User: What surface does this 69-residue minibinder cover on its target, a putative toxin-antitoxin system antitoxin component (TIGR02293 family) from Rubrivivax?

Target: MSMMENRVRSEAAASAKSRRAPVRSASSTGDELLSRLLQADPSQEPGLLQRLDALSPLQTVTLVKTGVRAGWVPPLASSLGMSRDRLYATLGLPRATMERRLAKDEPLSAEQSSRVLGIARLIGQVQAMLDESGTPAGFDAGAWVGRWLGEPVPALGGRCPAELMDTAEGQMLVANLLARAQSGAYA

Starting binder: DEEFRKRLRRAVLIAMSGEDEYIAFLRDFLELVLNNPEKLEAFRRQFEAFGYSPERYERVVRRARRVLR

Predicted starting complex, target first:
Amino acid sequence: MSMMENRVRSEAAASAKSRRAPVRSASSTGDELLSRLLQADPSQEPGLLQRLDALSPLQTVTLVKTGVRAGWVPPLASSLGMSRDRLYATLGLPRATMERRLAKDEPLSAEQSSRVLGIARLIGQVQAMLDESGTPAGFDAGAWVGRWLGEPVPALGGRCPAELMDTAEGQMLVANLLARAQSGAYA
Amino acid sequence: DEEFRKRLRRAVLIAMSGEDEYIAFLRDFLELVLNNPEKLEAFRRQFEAFGYSPERYERVVRRARRVLR
């Protein structure tokens, strides 16, 4: 065994550690997004939350348990056309706690992360519909969701979807309502 | 068919932005829809699918007819 073969074995062991990457081809797009959500500067990539459809359910659980960085909240609020205070009220999140975590860009709790991701997911649903058919210049999926959340909905007994965004169950109902609209030709 | 349904969903999203310029952007499609009773009913049902009230639907149609004249 030459020194070159020992080096190759050592590099093969390192390559074996990275073999997990090829096994993750479908989830590697999601793994890349997850890594960027945990590490990227939110001010440089504010639309990254709009790609949550690339995360598998398990990757979403990982993000929730790790904690969405509070630094994602201001660009999310801006995308929705909301003040931070209005976003907190919509999601049922305690303002003082949220602002403290934002000041240091700390991870949100699992509950806070779930609430933030639940509203961000709606933007991705709308963007996917627009991508299929083209988008007029200046149209903003985030702004559309922010306005739509304030519309009285007969199927919700005249409630606005925003009124339901402060629980996981309510967020699920709102997401399902929007998904039915996306597939309305099938219903 | 499928292509019409995709255009219909897009038209509802864009028309609900409330800006006259977006309605004008949709001129050719909305003229097709507003002048065909079956397509107009499909447009109304798509508003319903998004959860919009009948009153909101009527306001959008009124705005579209004004803008497109």

Reply: It covers a largely hydrophobic patch of target helices around Met129, Trp144, Trp148 and Ala181, plus the loops holding Pro136, Phe139 and Glu151. Every structure and binding outcome here is computed, not measured.

User: Is Arg10→His/Arg44→Lys/Ala49→Leu predicted to improve binding?

Reply: Yes, a large predicted improvement, and this mutant becomes the parent. In helix 1, His10 gives up arginine's hydrogen bond to the target's Ser133 backbone, keeps the one to Gly134, and adds packing on Leu130. In helix 3, the larger Leu49 reaches target Gly184 as well as Ala181. Position 44 has no steady contact either way. Closer packing may explain the gain, but no replacement is isolated.

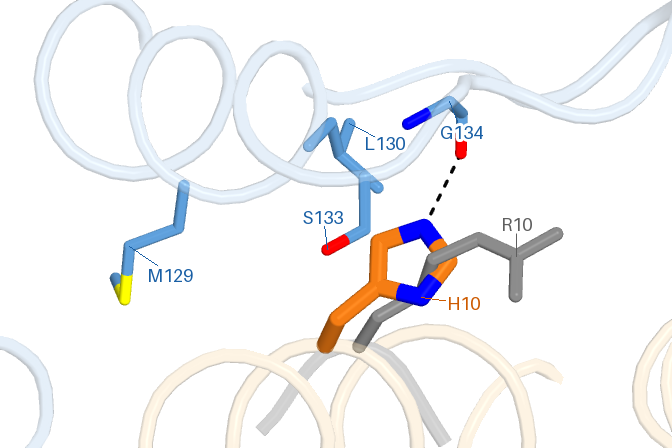
Arg10→His near target Leu130, Ser133 and Gly134, with the old side chain gray, the new one orange and target residues blue. The close-ups each come from a single predicted structure, whose polar contacts are dashed; the text goes by what most predictions agree on, which may be fewer bonds.

User: Would Arg9→Lys/Tyr22→Asp/Arg45→Leu be expected to bind better or worse than the parent?

Reply: Far worse, by prediction. Lys9 still meets target Gln182 but loses arginine's salt bridge to Glu132 and packing on Met129. In helix 2, the short Asp22 keeps only target Pro136, losing Phe139 and tyrosine's hydrogen bonds to the loop backbone. Position 45 stays off the interface.

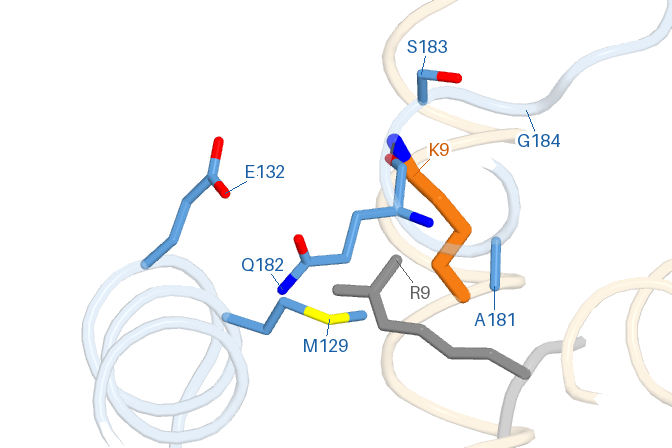
Arg9→Lys near target Met129, Glu132 and Gln182.

User: In what direction, if any, would Arg9→Met/Leu13→Ser move predicted binding?

Reply: Sharply downward, with no reliable modelled pose. Methionine cannot form Arg9's salt bridge, and serine is probably too small and polar to replace Leu13 against the target's Val126, Met129, Leu130 and Trp144.

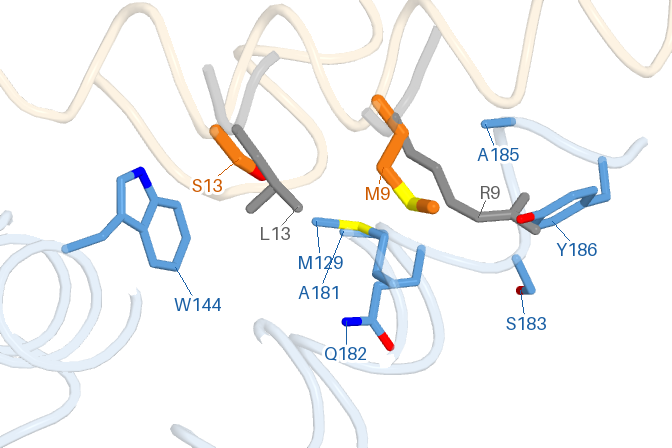
Arg9→Met/Leu13→Ser near target Met129, Trp144 and Gln182.

User: Does Arg9→Ser/Phe50→Ser improve predicted binding?

Reply: No, a large predicted regression. The parent's Phe50, in helix 3, nestles against target Met129, Trp144, Leu178 and Ala181. With two large side chains gone, the binder sits differently: Ser50 touches target Tyr186, and Ser9 hydrogen-bonds to the Ala181 backbone.

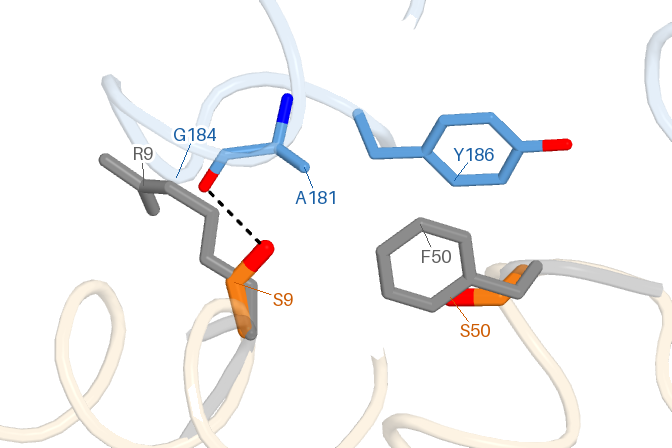
Phe50→Ser/Arg9→Ser near target Ala181, Gly184 and Tyr186, with the old binder laid onto the new pose.

User: Better or worse for Lys6→Leu/His10→Tyr/Leu49→Val/Phe50→Tyr?

Reply: Much worse in the prediction, and the binder's placement is uncertain. Lys6 only grazes the target, while the other three replacements alter established packing. Tyr50's hydroxyl may suit its hydrophobic surroundings poorly, but the four effects cannot be separated.

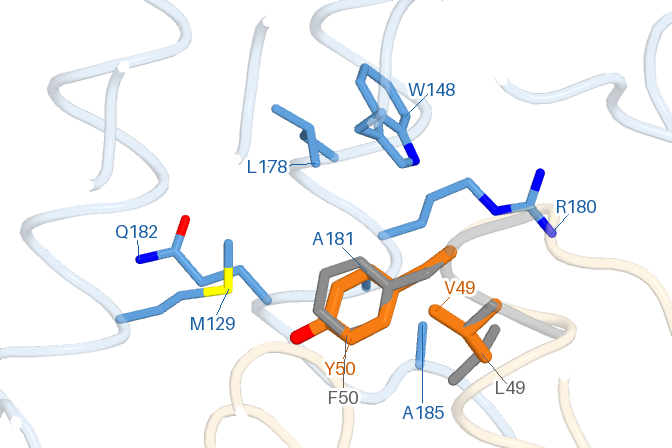
Phe50→Tyr/Leu49→Val near target Met129, Leu178 and Ala181, laid onto the parent's pose.

User: Which way does Lys6→Glu/Arg9→Lys/Gln46→Met/Phe50→Leu move binding?

Reply: Predicted binding falls steeply. Lys9 again lacks the salt bridge to target Glu132, and Met46 trades glutamine's hydrogen bond to the Ala181 backbone for packing. Leu50 loses target Met129, Trp144 and Leu178, suggesting it underfills the ring's space. Glu6 remains peripheral.

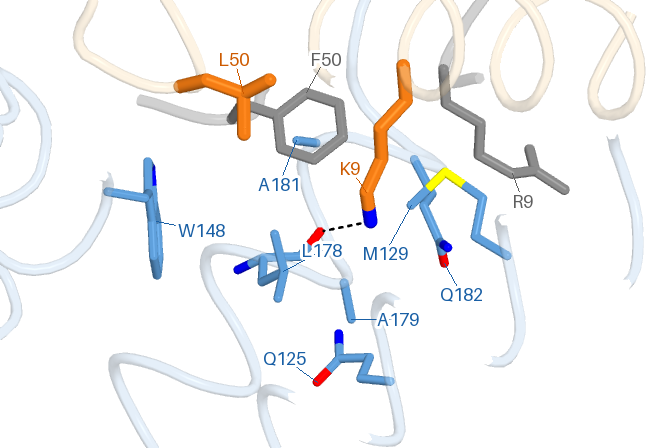
Arg9→Lys/Phe50→Leu near target Met129, Leu178, Ala181 and Gln182.

User: Is His10→Tyr/Gly51→Ile an improvement?

Reply: No, predicted binding is far poorer, and no dependable pose emerges. Tyrosine may be too bulky for His10's place beside target Ser133 and Gly134. Alternatively, isoleucine may strain the binder loop where flexible Gly51 skims target Pro152, Val153 and Pro154.

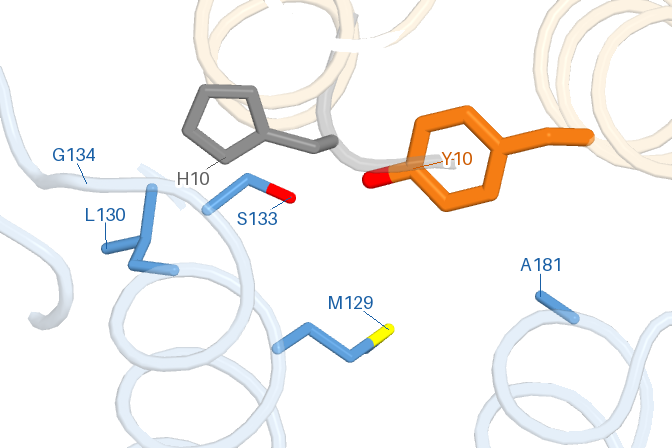
His10→Tyr near target Leu130, Ser133 and Gly134, laid onto the parent's pose.

User: How would Ile14→Phe/Ser17→Asp/Gln46→Val/Phe50→Tyr compare with the parent?

Reply: It is predicted to bind far worse, without a trustworthy pose. The parent's Ile14 and Ser17 both touch target Phe139, where extra bulk or charge may fit badly. Val46 cannot make glutamine's side-chain hydrogen bond, and Tyr50 again appears in a mutant that cannot be placed.

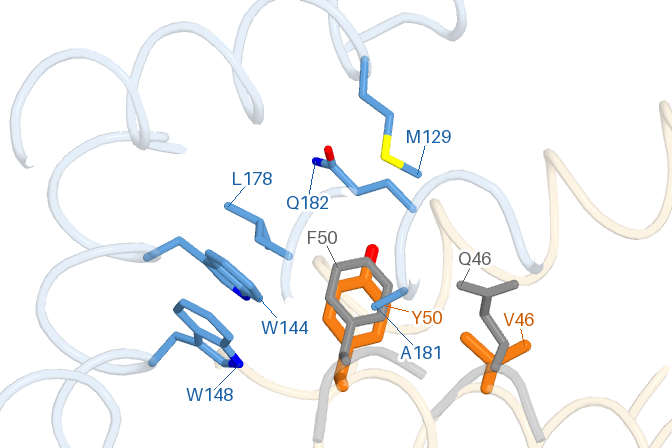
Phe50→Tyr/Gln46→Val near target Met129, Trp144, Leu178 and Ala181.

User: Where does Arg7→Tyr/Arg9→Thr/Ser17→Pro take binding?

Reply: Far downward, as predicted. Thr9 keeps target Met129 and Gln182 but loses the Glu132 salt bridge, and Tyr7 finds no steady partner. Pro17 only brushes target Phe139 and may distort helix 1, where His10 also loses packing.

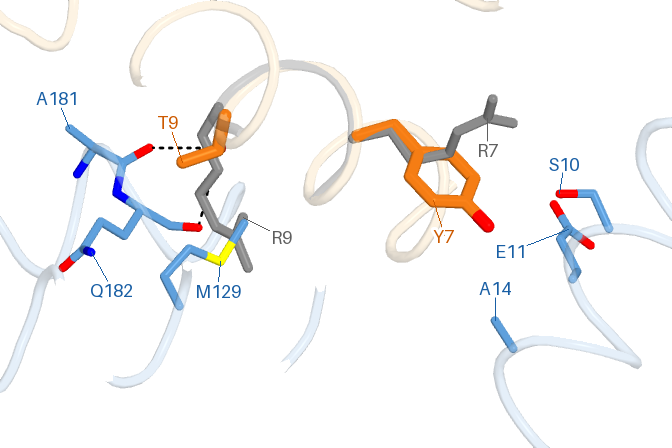
Arg9→Thr/Arg7→Tyr near target Met129, Ala181 and Gln182, with the old binder laid onto the new pose.

User: Does Arg7→Gln/Phe25→Tyr/Phe50→Met/Tyr52→His improve binding?

Reply: No, a large computed regression. Met50 keeps target Trp144 and Ala181 but loses Met129 and Leu178, so a flexible chain seems a poor substitute for the ring. His52 exchanges target Glu151 for Trp144, Tyr25 still rests on Pro136, and Gln7 makes no lasting contact.

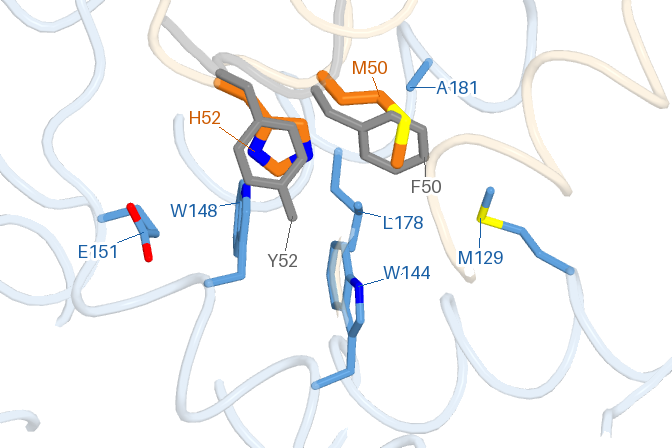
Phe50→Met/Tyr52→His near target Met129, Trp144, Trp148 and Glu151.

User: Would Leu13→Ile/Ser17→Tyr/Tyr22→Gln/Arg56→Lys bind better or worse?

Reply: Better, by prediction, making it the new parent. Where Ser17 touched target Phe139, Tyr17 lies against Trp144, Arg147 and Trp148 and hydrogen-bonds to Glu151. Ile13 trades target Val126 and Leu130 for Phe139. Gln22 hydrogen-bonds to the target backbone at Ala137 and Gly138, and Lys56, in helix 4, preserves the Glu151 salt bridge. Tyr17's added coverage is a plausible cause, though untested alone.

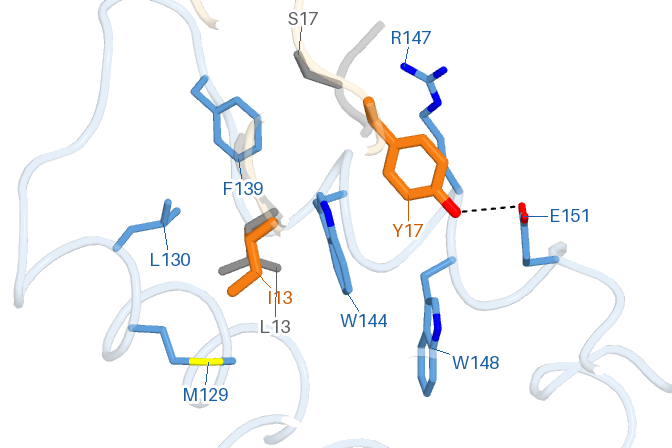
Leu13→Ile/Ser17→Tyr near target Phe139, Trp144, Arg147, Trp148 and Glu151.

User: In what direction does Arg9→Val/Met16→Tyr/Tyr17→Phe/Gly51→Leu move binding?

Reply: Downward, in the prediction. Phe17 keeps the ring's packing but has no hydroxyl for target Glu151, while Val9 loses Glu132 and Met129. Tyr16 adds target Trp148 and Glu151, and Leu51 also touches Glu151, apparently without making up for the lost polar contacts.

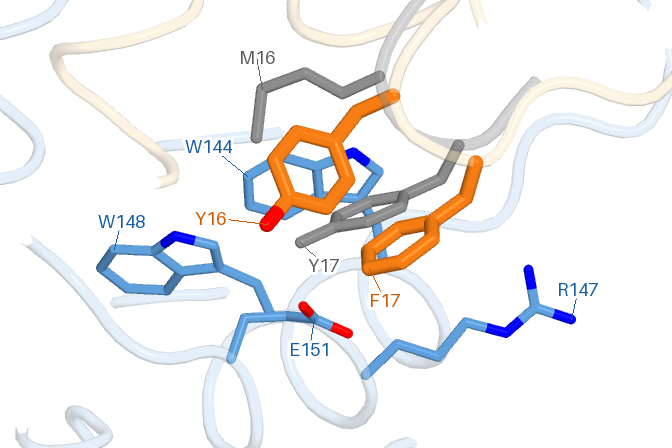
Tyr17→Phe/Met16→Tyr near target Trp144, Arg147, Trp148 and Glu151.

User: Is Gln22→Glu/Lys56→Gln an improvement?

Reply: No, predicted binding is neither better nor worse, so the parent stays. Glu22 keeps target Pro136 and Phe139 but loses the hydrogen bonds to the loop backbone. Gln56 replaces the Glu151 salt bridge with a hydrogen bond. Either those interactions are dispensable, or new contacts from binder His10 and Ile13 compensate.

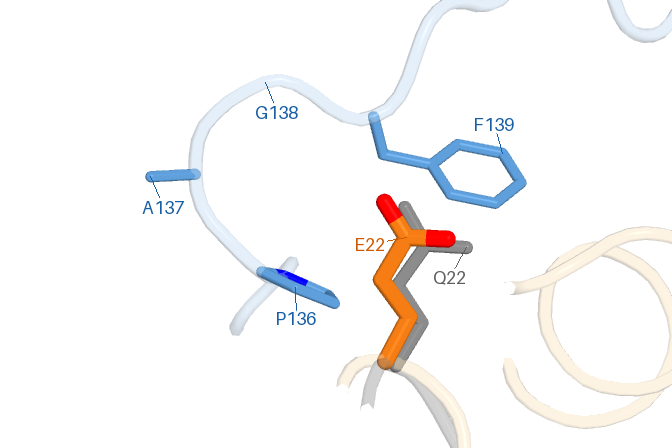
Gln22→Glu near target Pro136, Ala137, Gly138 and Phe139.

User: Better or worse for Tyr52→Leu/Ser53→Gly?

Reply: Better, as modelled, and it becomes the parent. In this binder loop, Leu52 touches target Glu151 just as tyrosine did, and Gly53 grazes Pro154 where serine had no steady contact. These contacts explain little. The loop may let the binder settle differently, since its Arg5 gains target Ala185 and its Ile13 regains Leu130.

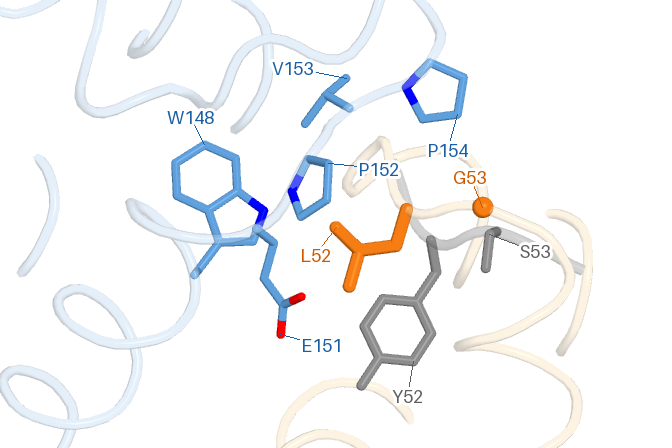
Tyr52→Leu/Ser53→Gly near target Trp148, Glu151 and Pro154.

User: Which way does Arg7→Tyr/Phe50→Leu move binding?

Reply: Downward, by prediction. Tyr7 now leans on target Ser133, which arginine only skimmed. Leu50 touches target Trp144, Trp148 and Ala181 but loses Met129 and Leu178, the likelier cause of the decline.

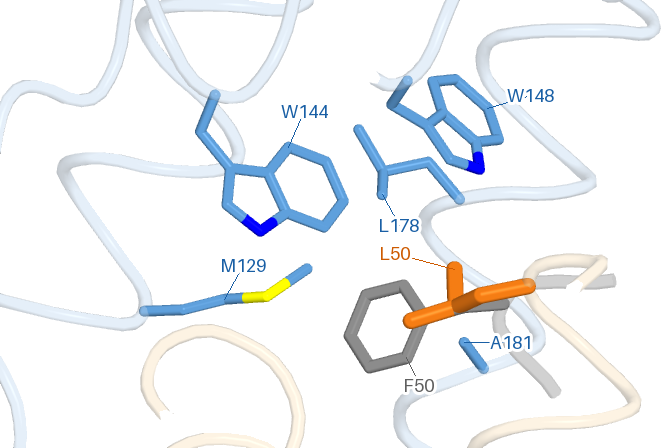
Phe50→Leu near target Met129, Trp144, Leu178 and Ala181.

User: Which design is best overall?

Reply: The one carrying Arg10→His/Leu13→Ile/Ser17→Tyr/Tyr22→Gln/Arg44→Lys/Ala49→Leu/Tyr52→Leu/Ser53→Gly/Arg56→Lys. It has a confidently modelled interface and is predicted to bind far better than the starting binder.

Final binder: DEEFRKRLRHAVIIAMYGEDEQIAFLRDFLELVLNNPEKLEAFKRQFELFGLGPEKYERVVRRARRVLR

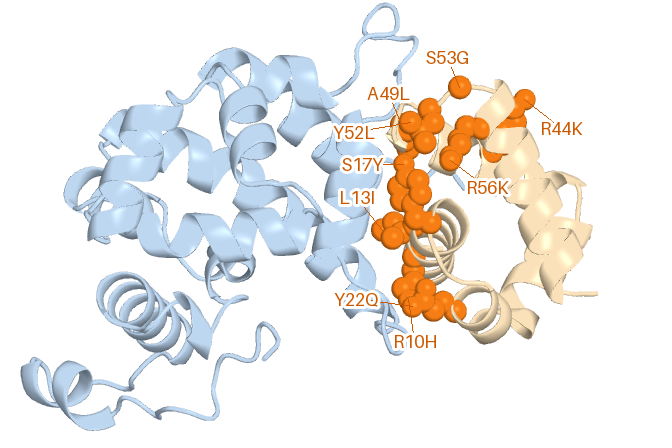
The final complex, with the target pale blue, the binder pale orange and side chains that differ from the start as orange spheres.

User: What does this target want from a binder?

Reply: The predictions favor phenylalanine at binder position 50, against target Met129, Trp144, Leu178 and Ala181, and arginine at 9, linking Glu132 and Gln182. Every mutant replacing either has poorer predicted binding, though always alongside other changes.

Around these, they favor binder histidine at 10 by the target's Gly134, branched hydrophobic residues at 13 and 14 over Leu130 and Phe139, and tyrosine at 17 spanning Trp144, Trp148 and Glu151. Binder Gln46 and Leu49 cover target Ala181, and the binder loop does well with Leu52 and Gly53. Positions 22 and 56 look more tolerant, provided they still reach target Phe139 and Glu151, respectively.

Avoid shrinking or hydroxylating binder Phe50 and replacing Arg9, even with lysine. On thinner evidence, the predictions also disfavor tyrosine at 10, serine at 13, aspartate or proline at 17, aspartate at 22, and bulk in place of Gly51.